Designing a nanobody against UPF0102 protein AFM12_07820

The target is UPF0102 protein AFM12_07820 from Spirosomataceae: MAKNKRKVGEKGEQWAVDFLVAKGYEIIERNYQASRYEIDIIARQGEWLVFVEVKLRGDQDHGLPEDNAGKAKQNFLIKGADIYLNQNDWDGKVRFDLIAITVRPFEIVHFEDAFY

The starting nanobody, numbered sequentially along its chain, is: QVQLVESGGGLVQPGGRLRLSCAASGFTFEEMFLQWYRQSPGTERELVAAIAPFGSSTDYGDSVKGRFTISRDNAKTTVYLEMNSLKPEDTATYYCSAVRQGVKYWGRGTQVTVSS

The predicted pose of the binder on its target:
């Protein structure tokens, strides 16, 4: 059971990667970690460097209310992105996206510029 | 090792219809993102239609919305493009494309010519 949940989580991230590649994004990093901060996907599209959070619905890891847990995770992502940008020269635009994936039925939705 | 073979192209009069097929061989076909692209001489390839895993959602280029329909048959490992109300500007080589584990694969293409 634990291995299946991890494989489902890894599968969700893989679907998000493949979705972005299908849309023409270049994948720069996956599972970037800096200090205690984690970014699911860092991708590039033209002049945009895009930090992507992946949400997989159908497990209970979203058990906290969206208004509280979502804001805290978004702030976490923003801080991780800040560290990445301090360590990597980028003089273009920066964006934070959300990719939401559901299972049974399968659905994938991309929210561009979803937070800041 | 994804292999894609398009078929169904040909010469058709304006207002006509064609159905393109793309036979795929590969592990986990139902989990792949699949697309149709087209290219006229002297132009870049343009996205025509895309279909998400399990047939969950579709997307279309603006110039073909309402006239073209993408679908997939996972049992036959085949993706289709139903083209209706064809116009001379639809003349192009049509390519099937798939994304698997971050890599985009292309077929060899099939020619569609719309001419009176």
């Amino acid at each position: 059971m634990a291995k299946n949940k991890r494989k489902v989580g890894e599968k969700g991230e893989q679907w998000a990667v493949d979705f972005l590649v299908a849309k023409g994004y270049e994948i720069i990093e996956r599972n970037y970690q800096a200090s205690r901060y984690e970014i699911d996907i860092i991708a590039r599209q033209g002049e945009w460097l895009v930090f992507v959070e992946v949400k997989l619905r159908g497990d209970q890891d979203h058990g906290l209310p969206e208004d509280n847990a979502g804001k805290a995770k978004q702030n976490f992502l923003i801080k991780g992105a800040d560290i990445y940008l301090n360590q990597n020269d980028w003089d273009g635009k920066v964006r934070f996206d959300l990719i939401a994936i559901t299972v049974r039925p399968f659905e994938i939705v991309h929210f561009e510029d979803a937070f800041y | 090792q994804v292999q894609l073979v398009e078929s169904g192209g040909g010469l058709v009069q304006p207002g006509g219809r064609l159905r393109l097929s793309c036979a795929a061989s590969g592990f986990t076909f139902e989990e792949m993102f699949l697309q149709w692209y087209r290219q006229s001489p002297g132009t870049e390839r343009e996205l025509v239609a895309a279909i998400a895993p399990f047939g969950s959602s579709t997307d279309y280029g603006d110039s073909v919305k309402g006239r073209f329909t993408i679908s997939r048959d996972n049992a036959k490992t085949t993706v289709y493009l139903e083209m209706n109300s064809l116009k001379p500007e639809d003349t192009a080589t049509y390519y099937c494309s798939a994304v698997r584990q971050g890599v985009k694969y292309w077929g060899r293409g099939t020619q569609v010519t719309v001419s009176s």

All structures and binding effects here are predictions from computer-built interfaces, not measurements.

1. If the starting binder, our first parent, is given Phe54Pro, it is expected to bind the target worse. Proline at this CDR2 position still lies against Phe106, in a target loop, but the binder's nearby Ser56 no longer does. A small ring that constrains the backbone is probably a poor substitute for a broad aromatic face. Phe54 stays.

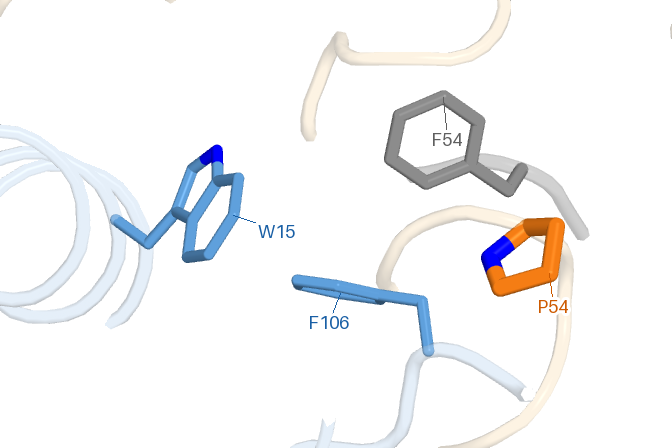
Phe54Pro beside target Trp15 and Phe106, with the old side chain gray, the new one orange and target residues blue. The close-ups each come from a single predicted structure, whose polar contacts are dashed; only those that persist from model to model count as bonds in the text.

2. As a result of Ser56Asp, predicted affinity is essentially neither gained nor lost. Like serine, aspartate rests against target Phe106 and hydrogen-bonds to its backbone. The added charge finds no new partner, and the parent keeps serine.

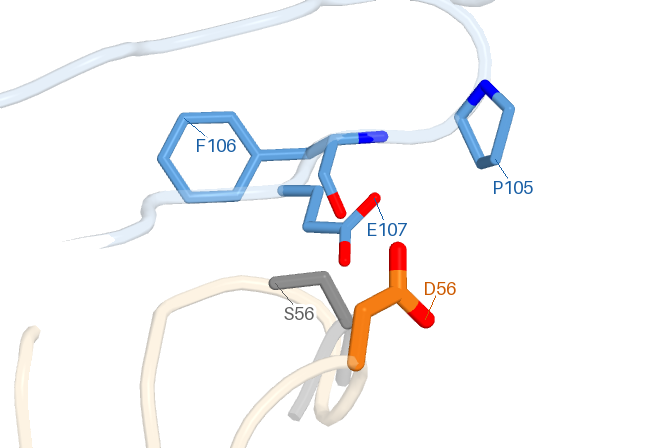
Ser56Asp beside target Pro105, Phe106 and Glu107.

3. If Phe33Gly is made, the binder is predicted to bind far worse. In the parent, this CDR1 ring covers Trp15, Asp18 and Phe19 on the target's helix and Ile108 on a strand. Without it, the binder cannot be placed reliably. Glycine has no side chain to fill this largely hydrophobic patch, which suggests that Phe33 is an anchor. It is retained.

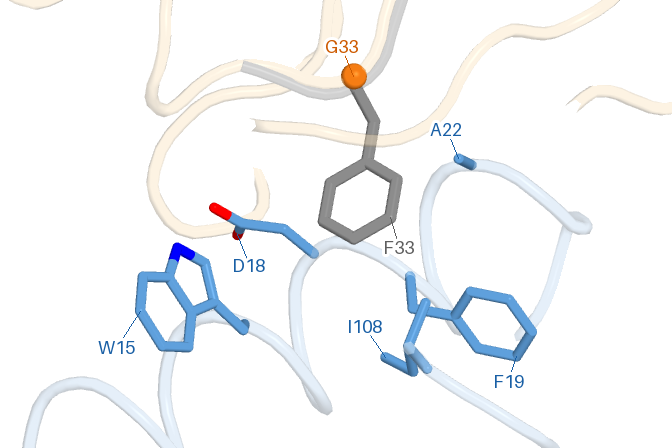
Phe33Gly, laid onto the parent's pose, with target Trp15, Asp18, Phe19, Ala22 and Ile108.

4. Given Arg100Gly, the binder is predicted to bind better. Arginine and glycine at this CDR3 position both only graze target Asp18, so no salt bridge is sacrificed. The gain appears elsewhere, as the binder's Gln35 forms a hydrogen bond to the backbone of target Ala22. Shedding a long, little-used side chain may let the binder settle against the helix. This candidate becomes the parent.

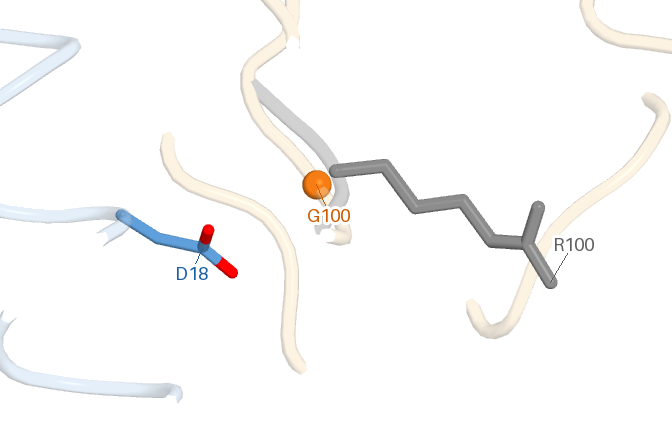
Arg100Gly beside target Asp18.

5. As a result of Phe33Val/Phe54Asp/Gly100Asp, much of the predicted affinity is lost, and no dependable pose emerges. In the parent, Phe33 meets target Asp18, Phe19, Ala22 and Ile108, while Phe54 meets target Trp15 and Phe106. Losing both rings plausibly strips away the hydrophobic core, and Asp100 may add repulsion from target Asp18. We cannot divide the blame, and none of the replacements is kept.

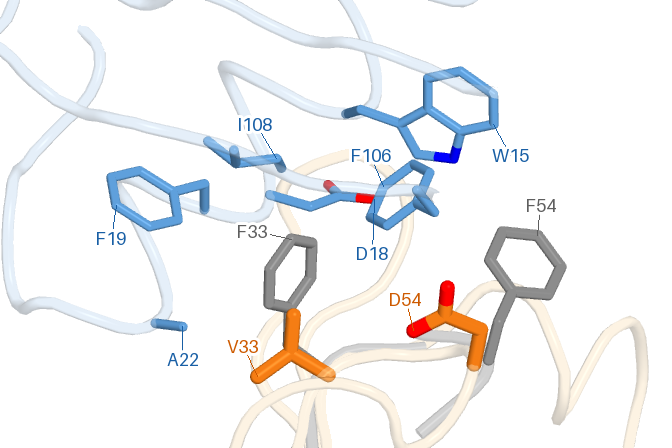
Phe33Val and Phe54Asp, laid onto the parent's pose, with target Trp15, Asp18, Phe19, Ala22, Phe106 and Ile108.

6. If Ser56His is made, the binder is expected to bind about equally well. The parent's serine sits against target Phe106, whereas histidine only brushes it. Together with the aspartate result, this suggests a tolerant position. Serine remains.

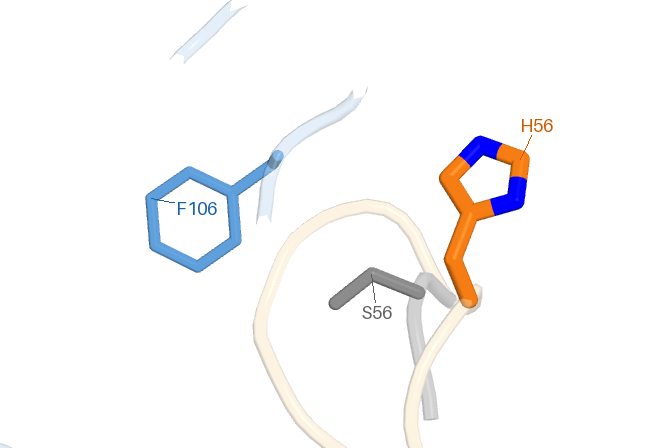
Ser56His beside target Phe106.

7. With Met32Ala/Ala52Ile/Lys104Arg, the binder is predicted to bind better. Neither residue at CDR1 position 32 makes lasting contact. In CDR2, Ile52 reaches target Phe106, which alanine did not, and the binder's Ser56 trades its nonpolar contact with that residue for a hydrogen bond to its backbone. In CDR3, Lys104 only skimmed target Val21 and Ala22, but Arg104 hydrogen-bonds to the backbone of both. These residues lie near the end of the helix, where exposed carbonyl oxygens suit arginine's guanidinium group. The new contacts offer a plausible explanation, though this candidate isolates no single replacement. All three pass into the new parent.

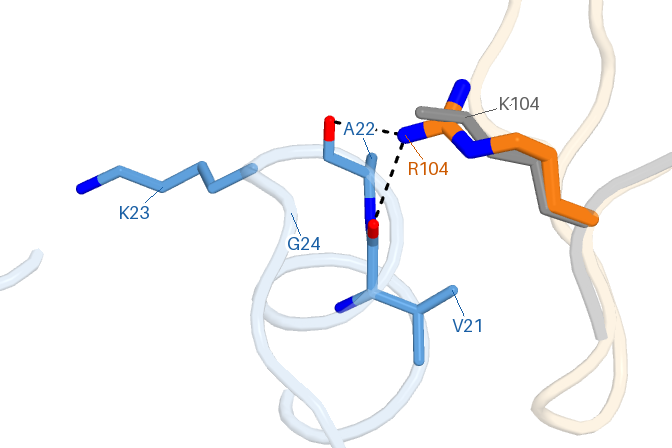
Lys104Arg beside target Val21, Ala22, Lys23 and Gly24.

8. As a result of Ser57Gly, predicted affinity is lost. Neither residue at this CDR2 position holds a steady contact, so the effect seems indirect. The binder's Gln35 and Ser56 lose their hydrogen bonds to the backbone of target Ala22 and Phe106, respectively. In exchange, its Tyr37 bonds to the Ala22 backbone and its Phe33 reaches target Trp15. Glycine may loosen the loop enough to rearrange the interface. Ser57 stays.

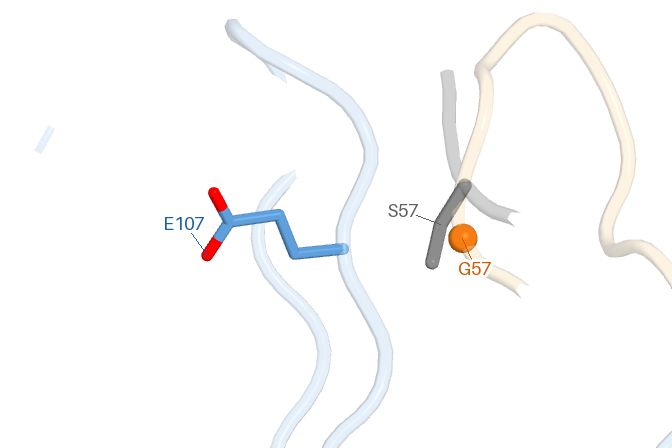
Ser57Gly near target Glu107.

9. If Val103Lys is made, the binder is predicted to bind about equally well. Neither side chain engages the target from this CDR3 position, which probably explains why a new positive charge matters so little. The parent is unchanged.

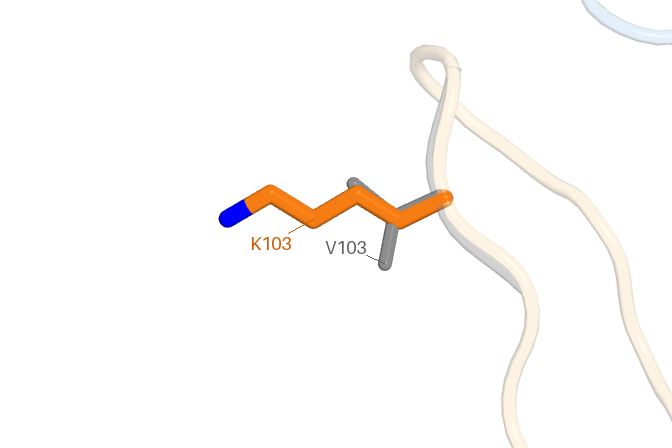
Val103Lys, with no target residue close enough to be drawn.

10. If the binder is given Ile52Val, it is expected to bind much as before. Valine is one carbon smaller but still nestles against target Phe106. Either branched hydrophobic side chain appears sufficient, and isoleucine is carried forward.

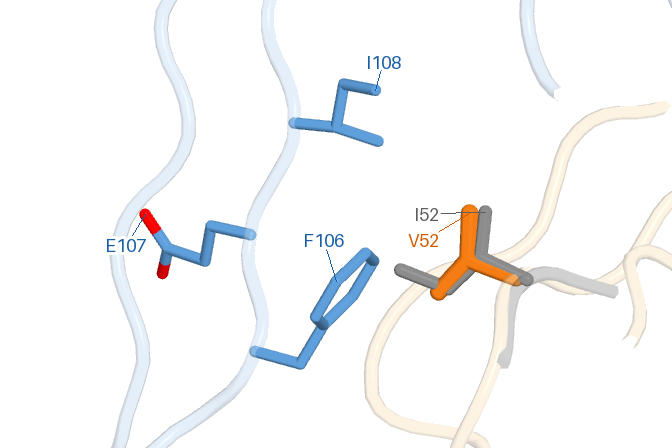
Ile52Val beside target Phe106, Glu107 and Ile108.

11. As a result of Phe54Glu/Ser57Lys/Gly100Asp, predicted affinity falls sharply. Where Phe54 lay against target Trp15 and Phe106, glutamate only grazes Phe106. Lys57 adds a hydrogen bond to the backbone of target Ile108, but the binder's Gln35 loses its bond to target Ala22. Asp100, like glycine, hardly meets target Asp18. A carboxylate is ill suited to an aromatic patch, making position 54 a reasonable suspect, though not a proven one. The parent stands.

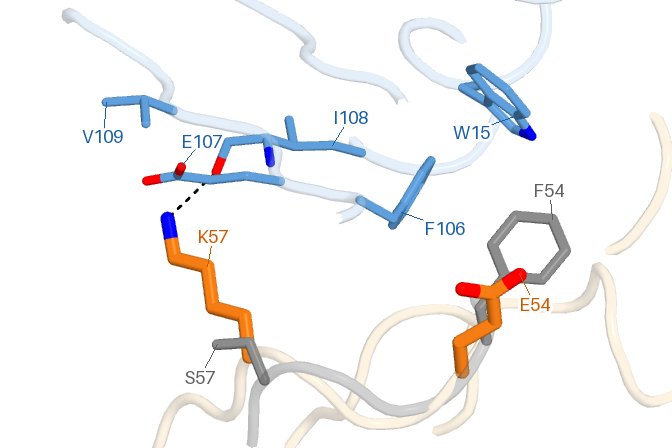
Phe54Glu and Ser57Lys with target Trp15, Phe106, Glu107, Ile108 and Val109.

12. If Arg104His is made, the binder is predicted to bind far worse. Histidine leans on target Val21 but makes neither of arginine's hydrogen bonds to the backbone of Val21 and Ala22. Shorter and mostly uncharged, it presumably cannot serve the end of the helix in the same way. Because this replacement comes alone, it is direct evidence for keeping Arg104.

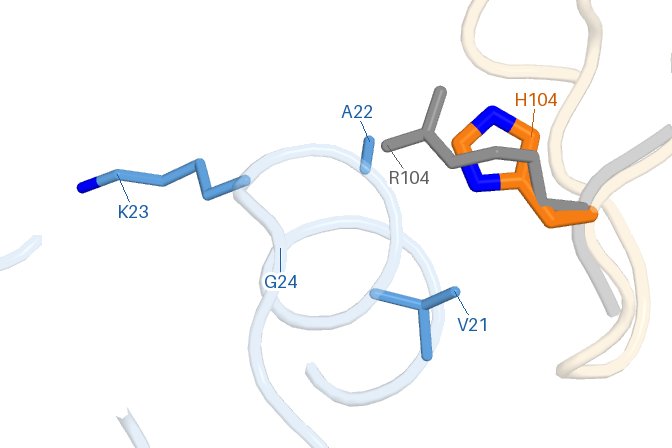
Arg104His beside target Val21, Ala22, Lys23 and Gly24.

13. Given Gly100His, the binder is expected to bind about the same. Histidine has only the marginal contact with target Asp18 that glycine has. The earlier gain at this position therefore seems to owe more to removing arginine than to anything unique about glycine. Gly100 stays.

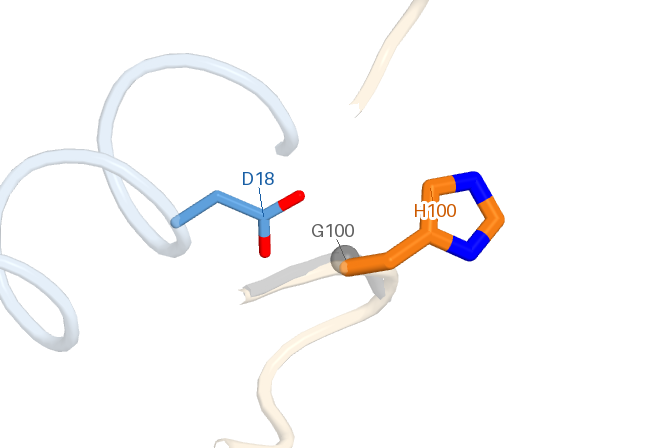
Gly100His beside target Asp18.

14. As a result of Ile52Met/Phe54Tyr/Ser57Tyr, a large part of the predicted affinity is lost. Met52 leaves target Phe106 for Phe19 and Ile108. Tyr54 keeps target Phe106 but gives up Trp15, and Tyr57, like serine, finds no steady partner. Three larger side chains may spoil the fit of CDR2 around Phe106, although the contacts do not fully explain so large a drop. None is adopted.

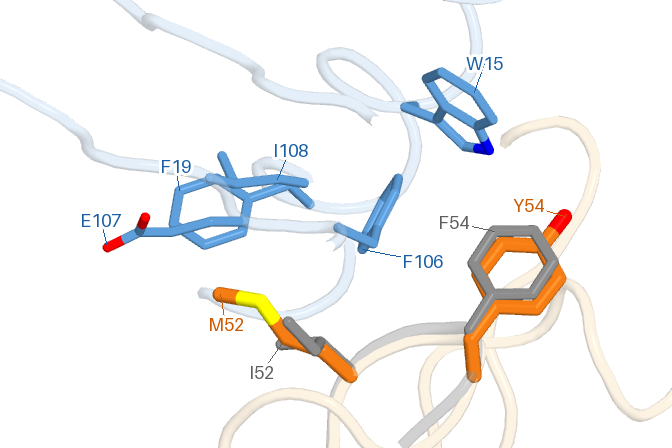
Ile52Met and Phe54Tyr with target Trp15, Phe19, Phe106, Glu107 and Ile108.

15. If Glu31Trp/Gly102Leu/Arg104Tyr is made, the binder is expected to bind far worse, and its placement becomes uncertain. All three positions make polar contacts in the parent. Glu31 in CDR1 forms a salt bridge with target Lys11, the backbone of Gly102 in CDR3 hydrogen-bonds to target Asp18, and Arg104 holds the end of the helix. Bulky, uncharged side chains could disrupt any of these, so we cannot single one out. The parent is retained.

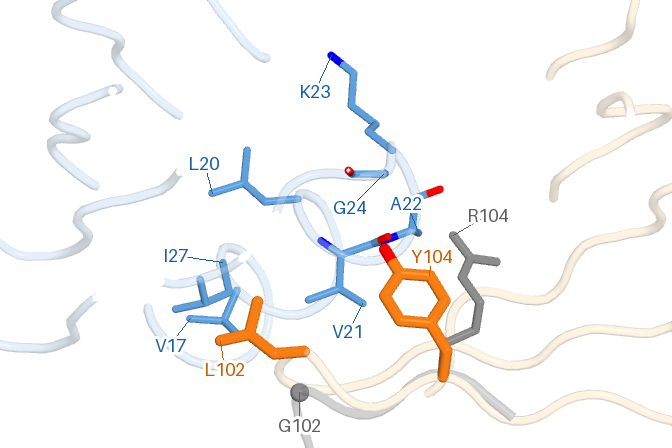
Arg104Tyr and Gly102Leu, laid onto the parent's pose, with target Val17, Leu20, Val21, Ala22, Lys23, Gly24 and Ile27.

16. With Phe54Gly/Gly100Arg/Arg104Ile, the binder is predicted to bind far worse, again with no trustworthy pose. Glycine removes the ring that meets target Trp15 and Phe106, and isoleucine's side chain cannot hydrogen-bond to target Val21 and Ala22. Arginine also returns to position 100, where it was less favorable. Each change plausibly contributes, and all are set aside.

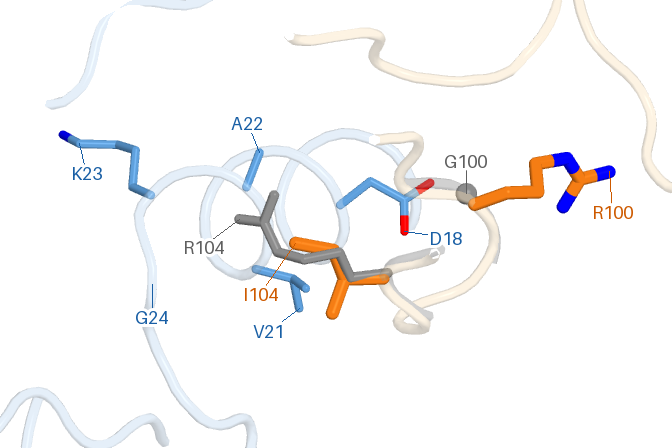
Arg104Ile and Gly100Arg with target Asp18, Val21, Ala22, Lys23 and Gly24.

17. As a result of Ile52Ala/Gln101Glu/Arg104Ile, predicted affinity drops steeply. Ala52 no longer reaches target Phe106. Glu101 in CDR3 keeps the backbone hydrogen bond to target Asp18 but loses glutamine's contact with target Gln14. Ile104 merely brushes target Val21, without arginine's hydrogen bonds. The binder also shifts, and its Gln35 loses the bond to target Ala22. Weakening both the loop and helix contacts probably underlies the result, and the parent stays.

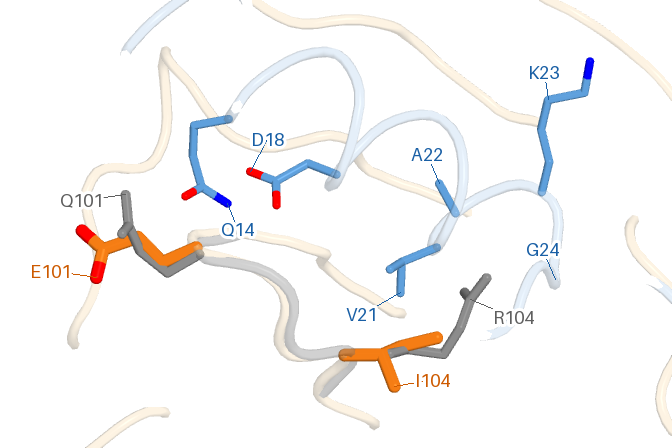
Arg104Ile and Gln101Glu with target Gln14, Asp18, Val21, Ala22, Lys23 and Gly24.

18. If Gly100Asn is made, the binder is predicted to bind about equally well. Asparagine, like glycine and histidine, scarcely contacts target Asp18. The position appears to accept several neutral residues, and glycine is kept.

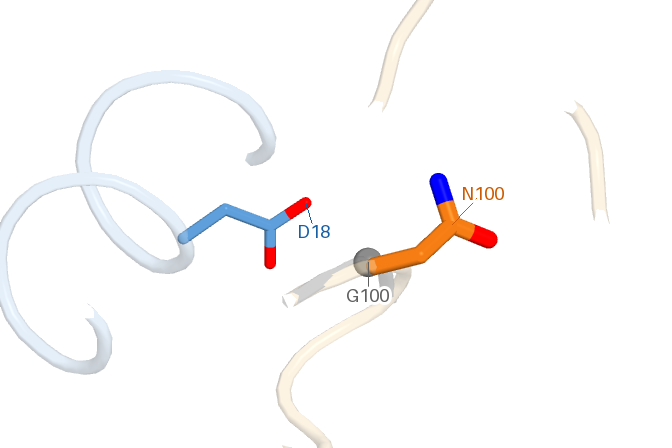
Gly100Asn beside target Asp18.

The best design overall is candidate 7, which carries Met32Ala/Ala52Ile/Arg100Gly/Lys104Arg. It has a confidently modelled interface and is predicted to bind far better than the starting nanobody.

Its sequence is: QVQLVESGGGLVQPGGRLRLSCAASGFTFEEAFLQWYRQSPGTERELVAAIIPFGSSTDYGDSVKGRFTISRDNAKTTVYLEMNSLKPEDTATYYCSAVGQGVRYWGRGTQVTVSS

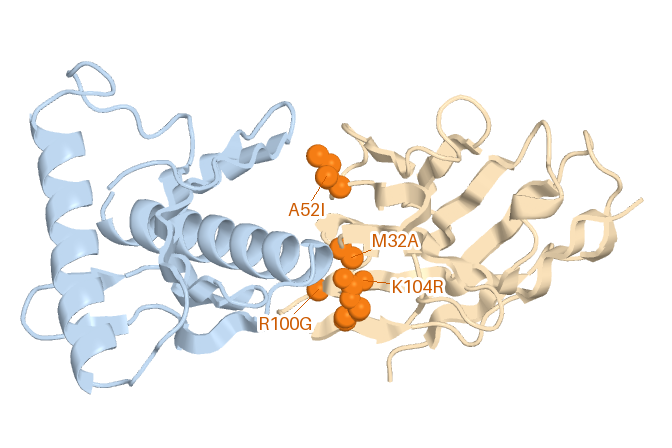
The whole final complex, with the target pale blue, the binder pale orange and side chains that differ from the start shown as orange spheres.

The predictions favor a binder that covers the target's hydrophobic surface from the helix across to Phe106. Binder position 33 suits phenylalanine, against target Asp18, Phe19 and Ala22, and so does position 54, against target Trp15 and Phe106. A branched hydrophobe at 52, isoleucine or valine, joins the binder's Pro53 against target Phe106.

Along the helix, the predictions favor arginine at binder position 104, hydrogen-bonded to the backbone of target Val21 and Ala22. The best design also pairs Glu31 with target Lys11, Gln35 with the target's Ala22 backbone, and the backbones of Gln101 and Gly102 with target Asp18, while Val99 lies against target Asp18, Val21 and Ala22. These further contacts were not tested individually.

Binder positions 56 and 103 tolerate the replacements tried, and position 100 does about equally well with glycine, histidine or asparagine. The predictions argue against removing either aromatic ring, shortening Arg104, restoring arginine at 100 or placing glycine at 57. Acidic residues at 54 and a bulkier CDR2 also look unfavorable, though that evidence comes only from combined replacements.